User: A phenylalanine on a loop stands out at this site on the peptidase C3 domain of the Cosavirus A genome polyprotein.

The target is: SPLMDMEKKIAQNVMPFQIFYNGKRYTQSCLAIGKRVILVNKHAFESVEHKFVVDQKEYTLDQVTAISLDCGSGVTDVCAVCLPPGPDFKSIKKHFLPFNTTMFPGTRLTILSNDHYPMSREGSFLRFEDEVPTNVGNMPFVMLYKSTSYFGMCGSVVCSRFVDGGGIIGMHCAGGGGVSVGTRLTARMI

The starting minibinder is: MSEEELEEVKETLRESKEELRRYFREEQGFDEEEVEREVKRNFEGRALIIAKYVFGISEEELKEILKEF

Predicted structure:
Amino acid sequence: SPLMDMEKKIAQNVMPFQIFYNGKRYTQSCLAIGKRVILVNKHAFESVEHKFVVDQKEYTLDQVTAISLDCGSGVTDVCAVCLPPGPDFKSIKKHFLPFNTTMFPGTRLTILSNDHYPMSREGSFLRFEDEVPTNVGNMPFVMLYKSTSYFGMCGSVVCSRFVDGGGIIGMHCAGGGGVSVGTRLTARMI
Amino acid sequence: MSEEELEEVKETLRESKEELRRYFREEQGFDEEEVEREVKRNFEGRALIIAKYVFGISEEELKEILKEF
Repeated sequence: SPLMDMEKKIAQNVMPFQIFYNGKRYTQSCLAIGKRVILVNKHAFESVEHKFVVDQKEYTLDQVTAISLDCGSGVTDVCAVCLPPGPDFKSIKKHFLPFNTTMFPGTRLTILSNDHYPMSREGSFLRFEDEVPTNVGNMPFVMLYKSTSYFGMCGSVVCSRFVDGGGIIGMHCAGGGGVSVGTRLTARMI
Repeated sequence: MSEEELEEVKETLRESKEELRRYFREEQGFDEEEVEREVKRNFEGRALIIAKYVFGISEEELKEILKEF
């Protein structure tokens, strides 16, 4: 199915994110939000030893500043990374939904990825949860949804055109057996 | 849990493990030693999600099932 205008604008900001560990490249997605700021899974960024790549451009840890996003009750699996000076990313901050947005089970979702190439897929909202177990510990402030998942799907952006004006709901962080977990993203966290 | 339900849980866990192997082998091009290392690192977290949200079984029940893996 074709993307709506809002989804296209978000998808333009979904970029490959690569880290290097033991001589191997691991690739996933991240999301530019404006200025020189990207959002990426905290567990992925914490695995960076020396360098990482955002959309074919290499950076080292000493060139950036990172801040973990907080949900009020704890640190989530998303951090904001401020990249060194360069061309500003288009701002998509207006597409983040308020904390109190109502979501109903079964609401259709669009999952936007760019680990190797831009891709979208459909999903279905299940519910919000205070926390879920993952292979990197308990993750607070999450959403559960049904989607086929694959390991490189971390950092994919979950959005919906079917909720109050449409917008970004979360970022994928874990999954298994057709159930996916994303960190919720809300306007006030941004 | 019936024997049929238990076998369904085990089969789903086996399939998830094989999906991890295929991803690291085919998508990332890792050799077999690296593939098995990454599967070991990642499988239990996925198993937790499957147990709780696909089948509704407890972590304690999952631990007993995983002893056979």

What kind of evidence is there?

Model: All the structures and outcomes here are computed predictions, and none comes from an experiment.

User: The first round makes Phe24→Tyr/Gln28→Asn in the binder's first helix. Phe24 rests against the target's Tyr26 and Phe151, while Gln28 grazes its Arg25 and Thr27. What happens?

Model: The pair is predicted to be damaging, so the starting design remains the current lead. Tyr24 leaves the target's Phe151 and only brushes its Tyr26, and Asn28 has no lasting contact. Lost aromatic packing may be responsible, though either change could contribute.

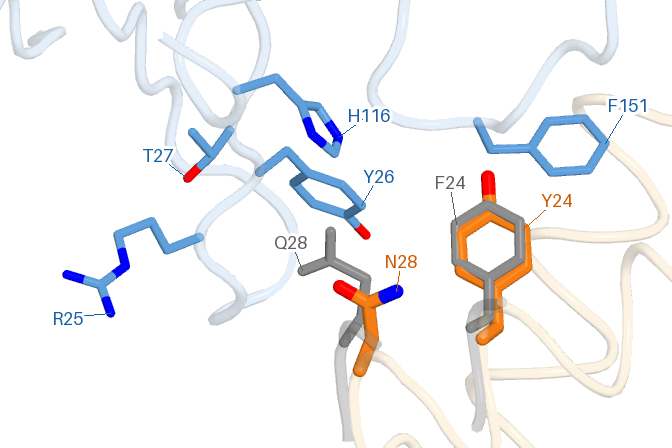
Phe24→Tyr/Gln28→Asn near target Arg25, Tyr26 and Phe151, with old side chains gray, new ones orange and target residues blue. Dashes in these pictures mark polar contacts in a single prediction; the text goes by what most predictions agree on, which may be fewer bonds.

User: What about Glu38→Met/Arg41→Met in the second helix? Glu38 lies against the target's Tyr26 and hydrogen-bonds to it, and Arg41 skims the target's Tyr21 and Asn135.

Model: The calculation strongly disfavors this. The binder cannot be placed reliably, so there are no new contacts to interpret. Methionine lacks the polar groups of both old residues, which plausibly help position the helix.

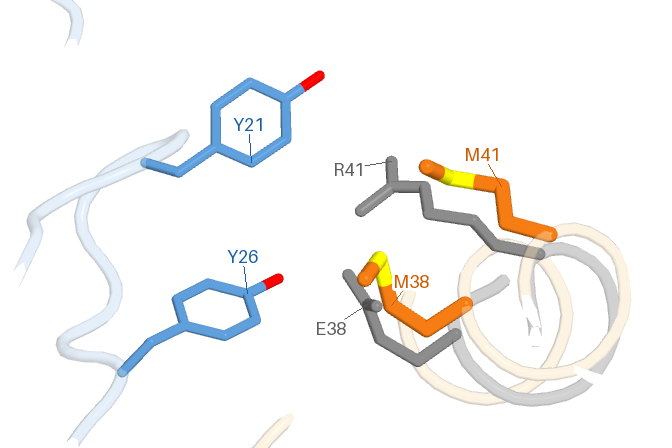
Glu38→Met/Arg41→Met beside target Tyr21 and Tyr26.

User: Ser16, in the binder's first helix, has no consistent contact with the target. How does Ser16→Glu fare?

Model: It is predicted to boost binding and becomes the current lead. Glu16 hydrogen-bonds to the backbone of the target's Gly177. Glycine leaves its backbone accessible, and glutamate probably spans a gap that serine cannot.

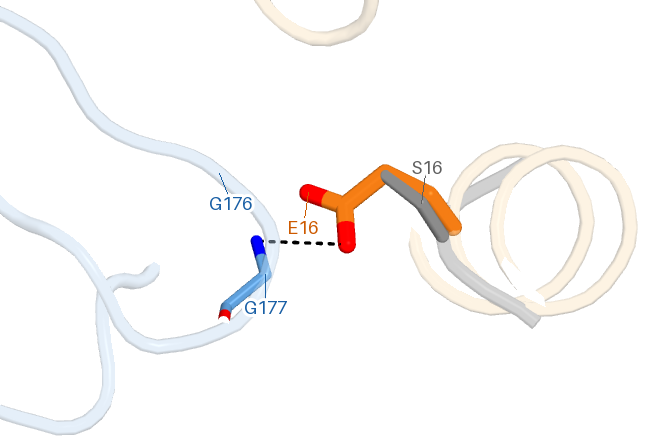
Ser16→Glu beside target Gly176 and Gly177.

User: And Asp31→Asn/Glu44→Leu? Asp31 sits in a binder loop with no regular target partner, while Glu44, in the second helix, leans on the target's Asn135.

Model: The result is slightly superior by the score, and both changes are carried forward. Asn31 stays unengaged, and Leu44 meets the same asparagine. The contacts don't explain this small gain.

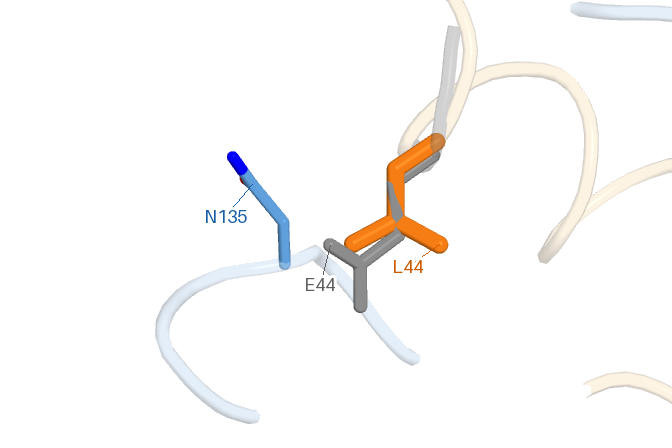
Glu44→Leu beside target Asn135.

User: In the current lead, Tyr23 and Phe24 both press against the target's Phe151. What does Tyr23→Arg/Phe24→Tyr do?

Model: This variant is expected to be a weaker binder and is set aside. Both new residues touch Phe151, and Arg23 also contacts the target's Tyr150 and hydrogen-bonds to its Ser149 backbone. However, the binder loses the Glu16 hydrogen bond and the packing of Asn42 and Leu44, so the new arrangement may come at the expense of the wider fit.

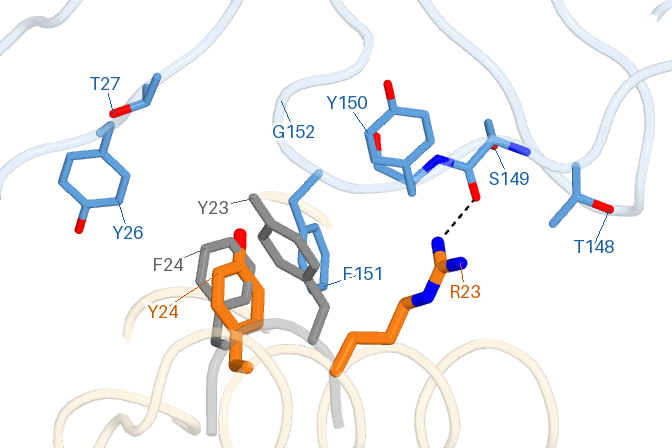
Tyr23→Arg/Phe24→Tyr near target Ser149, Tyr150 and Phe151.

User: How about Arg37→His? That second-helix arginine only brushes the target's Asn22 and Lys24.

Model: The change is predicted to be tolerated, with no real difference, and the current lead stays. His37 keeps a faint contact with the target's Asn22, and contacts elsewhere come and go. The position appears peripheral.

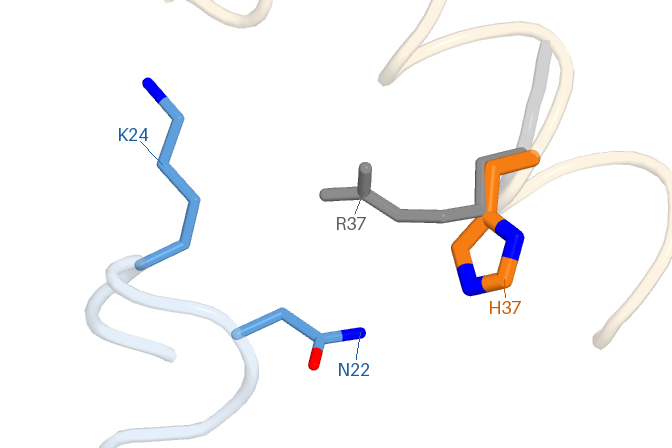
Arg37→His beside target Asn22 and Lys24.

User: Arg46, in the binder's second helix, hydrogen-bonds to the target's Ser149 and Gly175 backbone. The binder's loop residue Ser58 has no stable contact. What comes of Arg46→Pro/Ser58→Thr?

Model: The calculation favors the pair, and both join the current lead. Pro46 merely grazes the target's Gly175 and Gly176, and Thr58 stays off the interface. With hydrogen bonds lost, the contacts don't account for the gain. A compact residue might suit this glycine-rich surface, but proline usually strains a helix, so that is speculative.

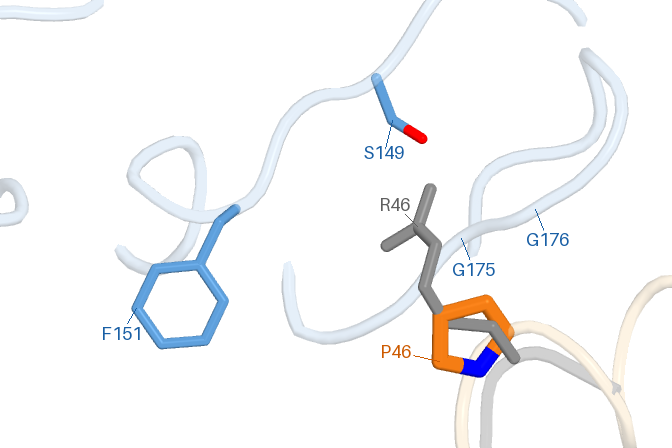
Arg46→Pro near target Ser149, Gly175 and Gly176.

User: What about the reversal Glu16→Ser, where the glutamate bonds to the target's Gly177 backbone?

Model: It is predicted to diminish binding, so Glu16 stays. Ser16 finds no lasting partner. Although the binder's Tyr53 gains a hydrogen bond to the target's Glu131 backbone, the result supports the idea that reaching its Gly177 matters.

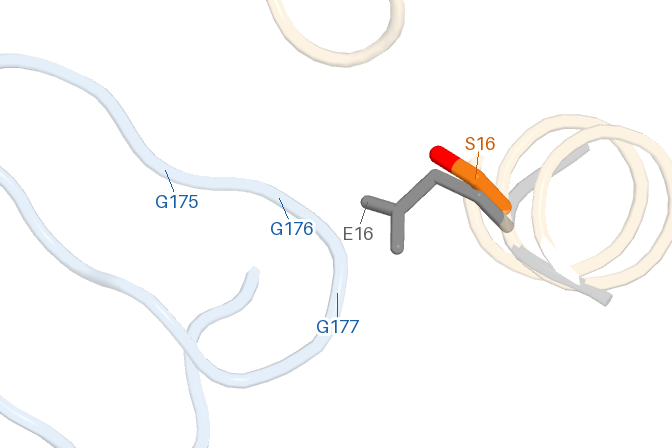
Glu16→Ser beside target Gly175, Gly176 and Gly177.

User: The binder's Tyr23 lies across the target's loop of Tyr150, Phe151 and Gly152. How does Tyr23→Met do?

Model: It is far inferior by the score and is dropped. Met23 retains the target's Tyr150 and Phe151 but misses Gly152, and the binder's Leu20 and Asn42 also lose Phe151. A broad, rigid ring probably seats this loop better than a flexible chain does, helping nearby residues stay in contact.

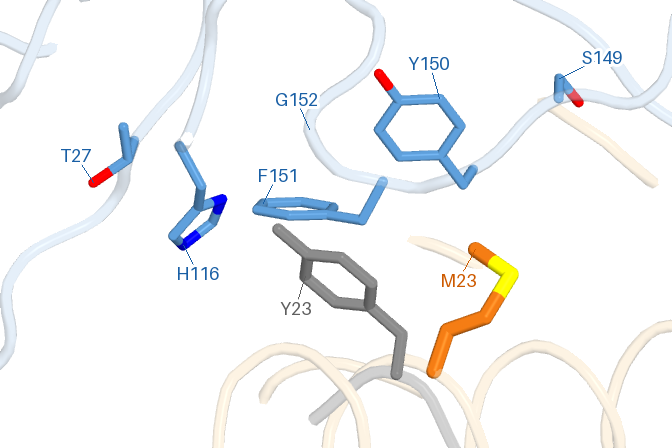
Tyr23→Met near target Tyr150, Phe151 and Gly152.

User: The binder's Gln28 now hydrogen-bonds to the target's Arg25 backbone, and its loop residue Phe30 rests on the target's Lys24 and Tyr26. What follows from Gln28→Gly/Phe30→Glu?

Model: A weaker binder is expected, and neither change is kept. Gly28 only skims the target's Lys24 and Tyr26. Glu30 hydrogen-bonds to that tyrosine, but the binder's Glu38 loses its hold there. The likely cost is giving up ring packing and a backbone bond just to exchange one glutamate for another, and glycine may also loosen the helix.

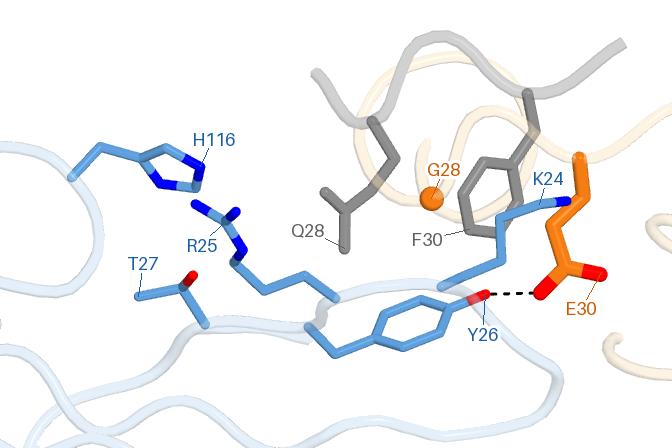
Gln28→Gly/Phe30→Glu near target Lys24, Arg25 and Tyr26.

User: And Glu27→Leu/Lys52→Ile? Glu27, in the first helix, lightly touches the target's His116, while Lys52, in the second, sits against its Pro133.

Model: Together they are predicted to be severely damaging, so the current lead stands. Ile52 still meets the target's Pro133, while Leu27 and the binder's Tyr23 engage the target's Tyr117. Meanwhile, binder Glu16, Phe30 and Tyr53 lose target Gly177, Tyr26 and Val179, respectively. This suggests a shift away from useful contacts, though neither change can be singled out.

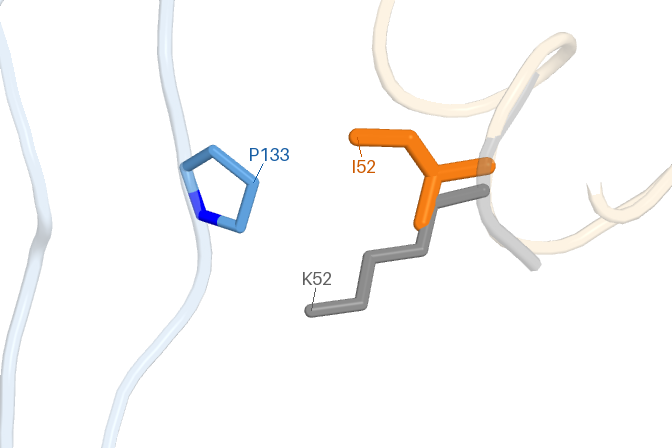
Lys52→Ile beside target Pro133.

User: Leu44→Glu/Thr58→Ser restores two starting residues. Leu44 touches the target's Asn135, and Thr58 has no steady partner. What is the effect?

Model: The score is essentially unchanged, and the current lead keeps Leu44 and Thr58. Glu44 lies against the same asparagine, and Ser58 remains unengaged. This hints that the binder's Pro46 matters more than the Thr58 introduced with it, although the proline is never introduced alone.

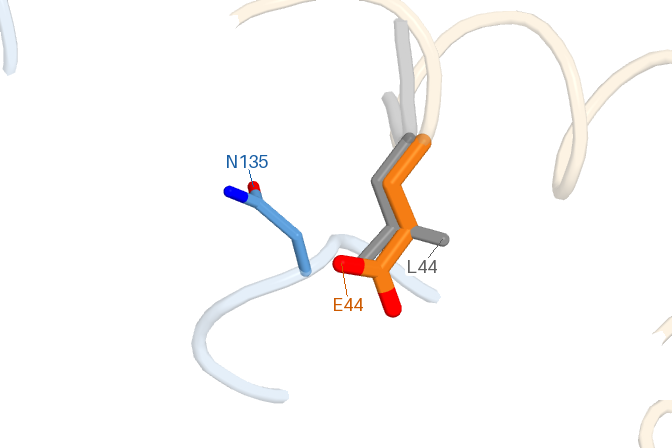
Leu44→Glu beside target Asn135.

User: What does Phe24→Tyr do by itself, with Phe24 resting on the target's Phe151?

Model: It is disfavored by the calculation, so Phe24 stays. Tyr24 gives up Phe151 for a glancing contact with the target's Tyr26, and the binder's Glu16 and Glu38 lose their hydrogen bonds. The added hydroxyl probably fits poorly in this aromatic patch, consistent with both earlier rounds containing it.

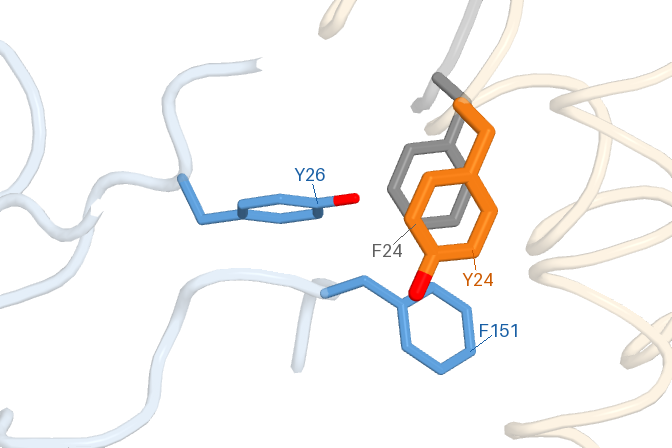
Phe24→Tyr near target Tyr26 and Phe151.

User: How about Glu16→Ser/Pro46→Thr? Glu16 bonds to the target's Gly177 backbone, and Pro46 grazes its Gly175 and Gly176.

Model: The pair is inferior by the score and is not adopted. Thr46 makes the same faint contacts as proline, while Ser16 again has no stable partner. The missing hydrogen bond could be explanation enough, leaving threonine's own effect unclear.

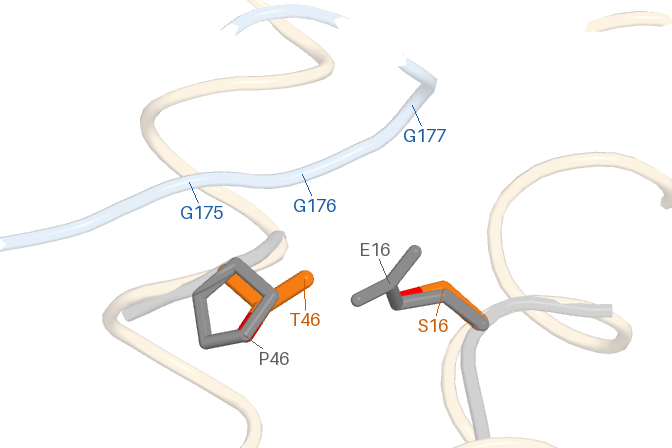
Glu16→Ser/Pro46→Thr near target Gly175, Gly176 and Gly177.

User: In the binder's second helix, Ile49 covers the target's Gly175, Gly176 and Val179, and Tyr53 nestles against its Val132, Pro133, Leu144 and Val179. What about Ile49→Ser/Tyr53→Asp?

Model: This is predicted to diminish binding sharply and is discarded. No trustworthy bound arrangement emerges. Small polar residues presumably cannot cover this nonpolar patch, and burying aspartate's charge would be costly, but the two effects are not separated.

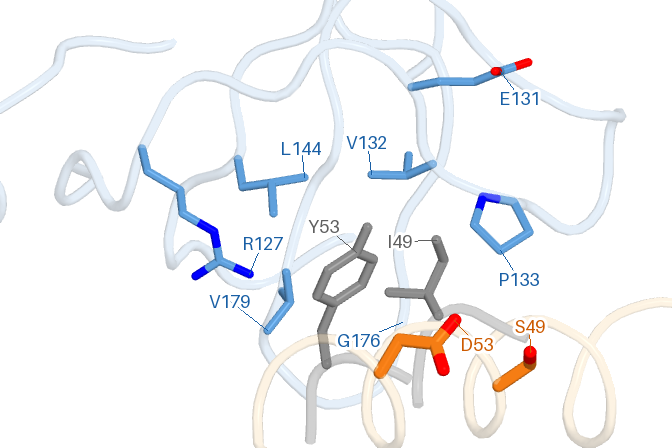
Ile49→Ser/Tyr53→Asp near target Val132, Pro133, Leu144 and Val179.

User: What happens with Glu16→Asn, at the residue that bonds to the target's Gly177 backbone?

Model: The variant is expected to be a weaker binder, so glutamate is retained. Asn16 only brushes the target's Gly176. Like serine, asparagine can form hydrogen bonds but is shorter than glutamate and uncharged, so reach, charge or both probably matter.

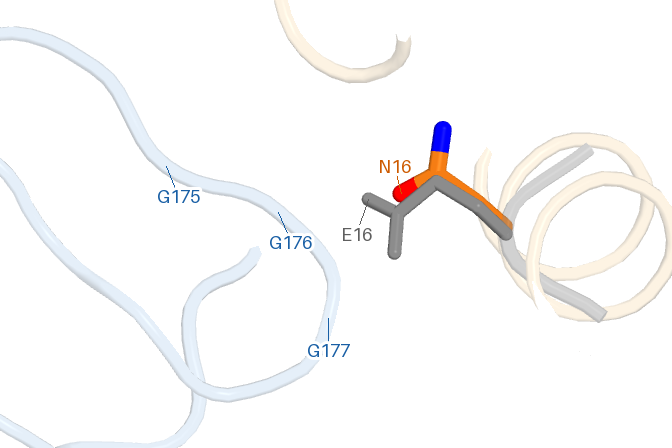
Glu16→Asn beside target Gly175, Gly176 and Gly177.

User: Which design comes out best overall?

Model: The one carrying Ser16→Glu/Asp31→Asn/Glu44→Leu/Arg46→Pro/Ser58→Thr. It is far superior to the start by the score, and its interface is predicted with confidence.

Its sequence is: MSEEELEEVKETLREEKEELRRYFREEQGFNEEEVEREVKRNFLGPALIIAKYVFGITEEELKEILKEF

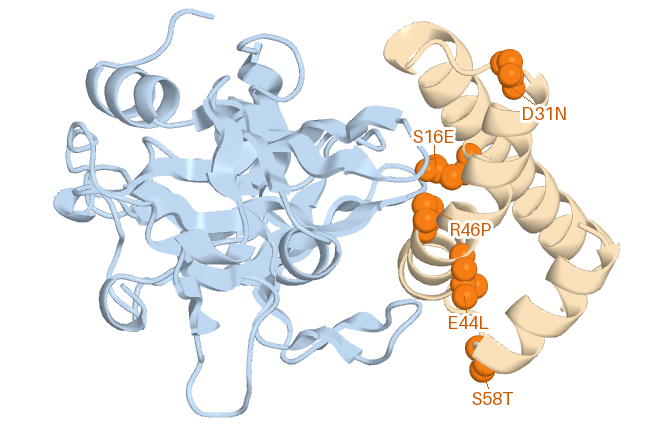
The whole final complex, with the target pale blue, the binder pale orange and side chains that differ from the start as orange spheres.

User: So what does this target want from a binder?

Model: The predictions favor aromatic rings against the target's Phe151 loop, specifically tyrosine at binder position 23 and phenylalanine at 24. They also favor glutamate at 16, reaching the target's Gly177 backbone. Single changes support each of these.

Paired changes point to bulky, largely nonpolar residues at binder positions 49 and 53, over the patch around the target's Val179. They also support keeping the binder's Gln28, Phe30, Glu38 and Arg41, which offer packing and hydrogen bonds to the target's stretch from Tyr21 to Tyr26. Binder positions 37, 44 and 58 look more permissive, and proline is accommodated at 46.

In the binder, the predictions argue against methionine at 23, tyrosine at 24, short neutral residues at 16, small polar ones at 49 and 53 together, and Leu27 combined with Ile52. A new contact appears to be worth little when established ones are lost along with it.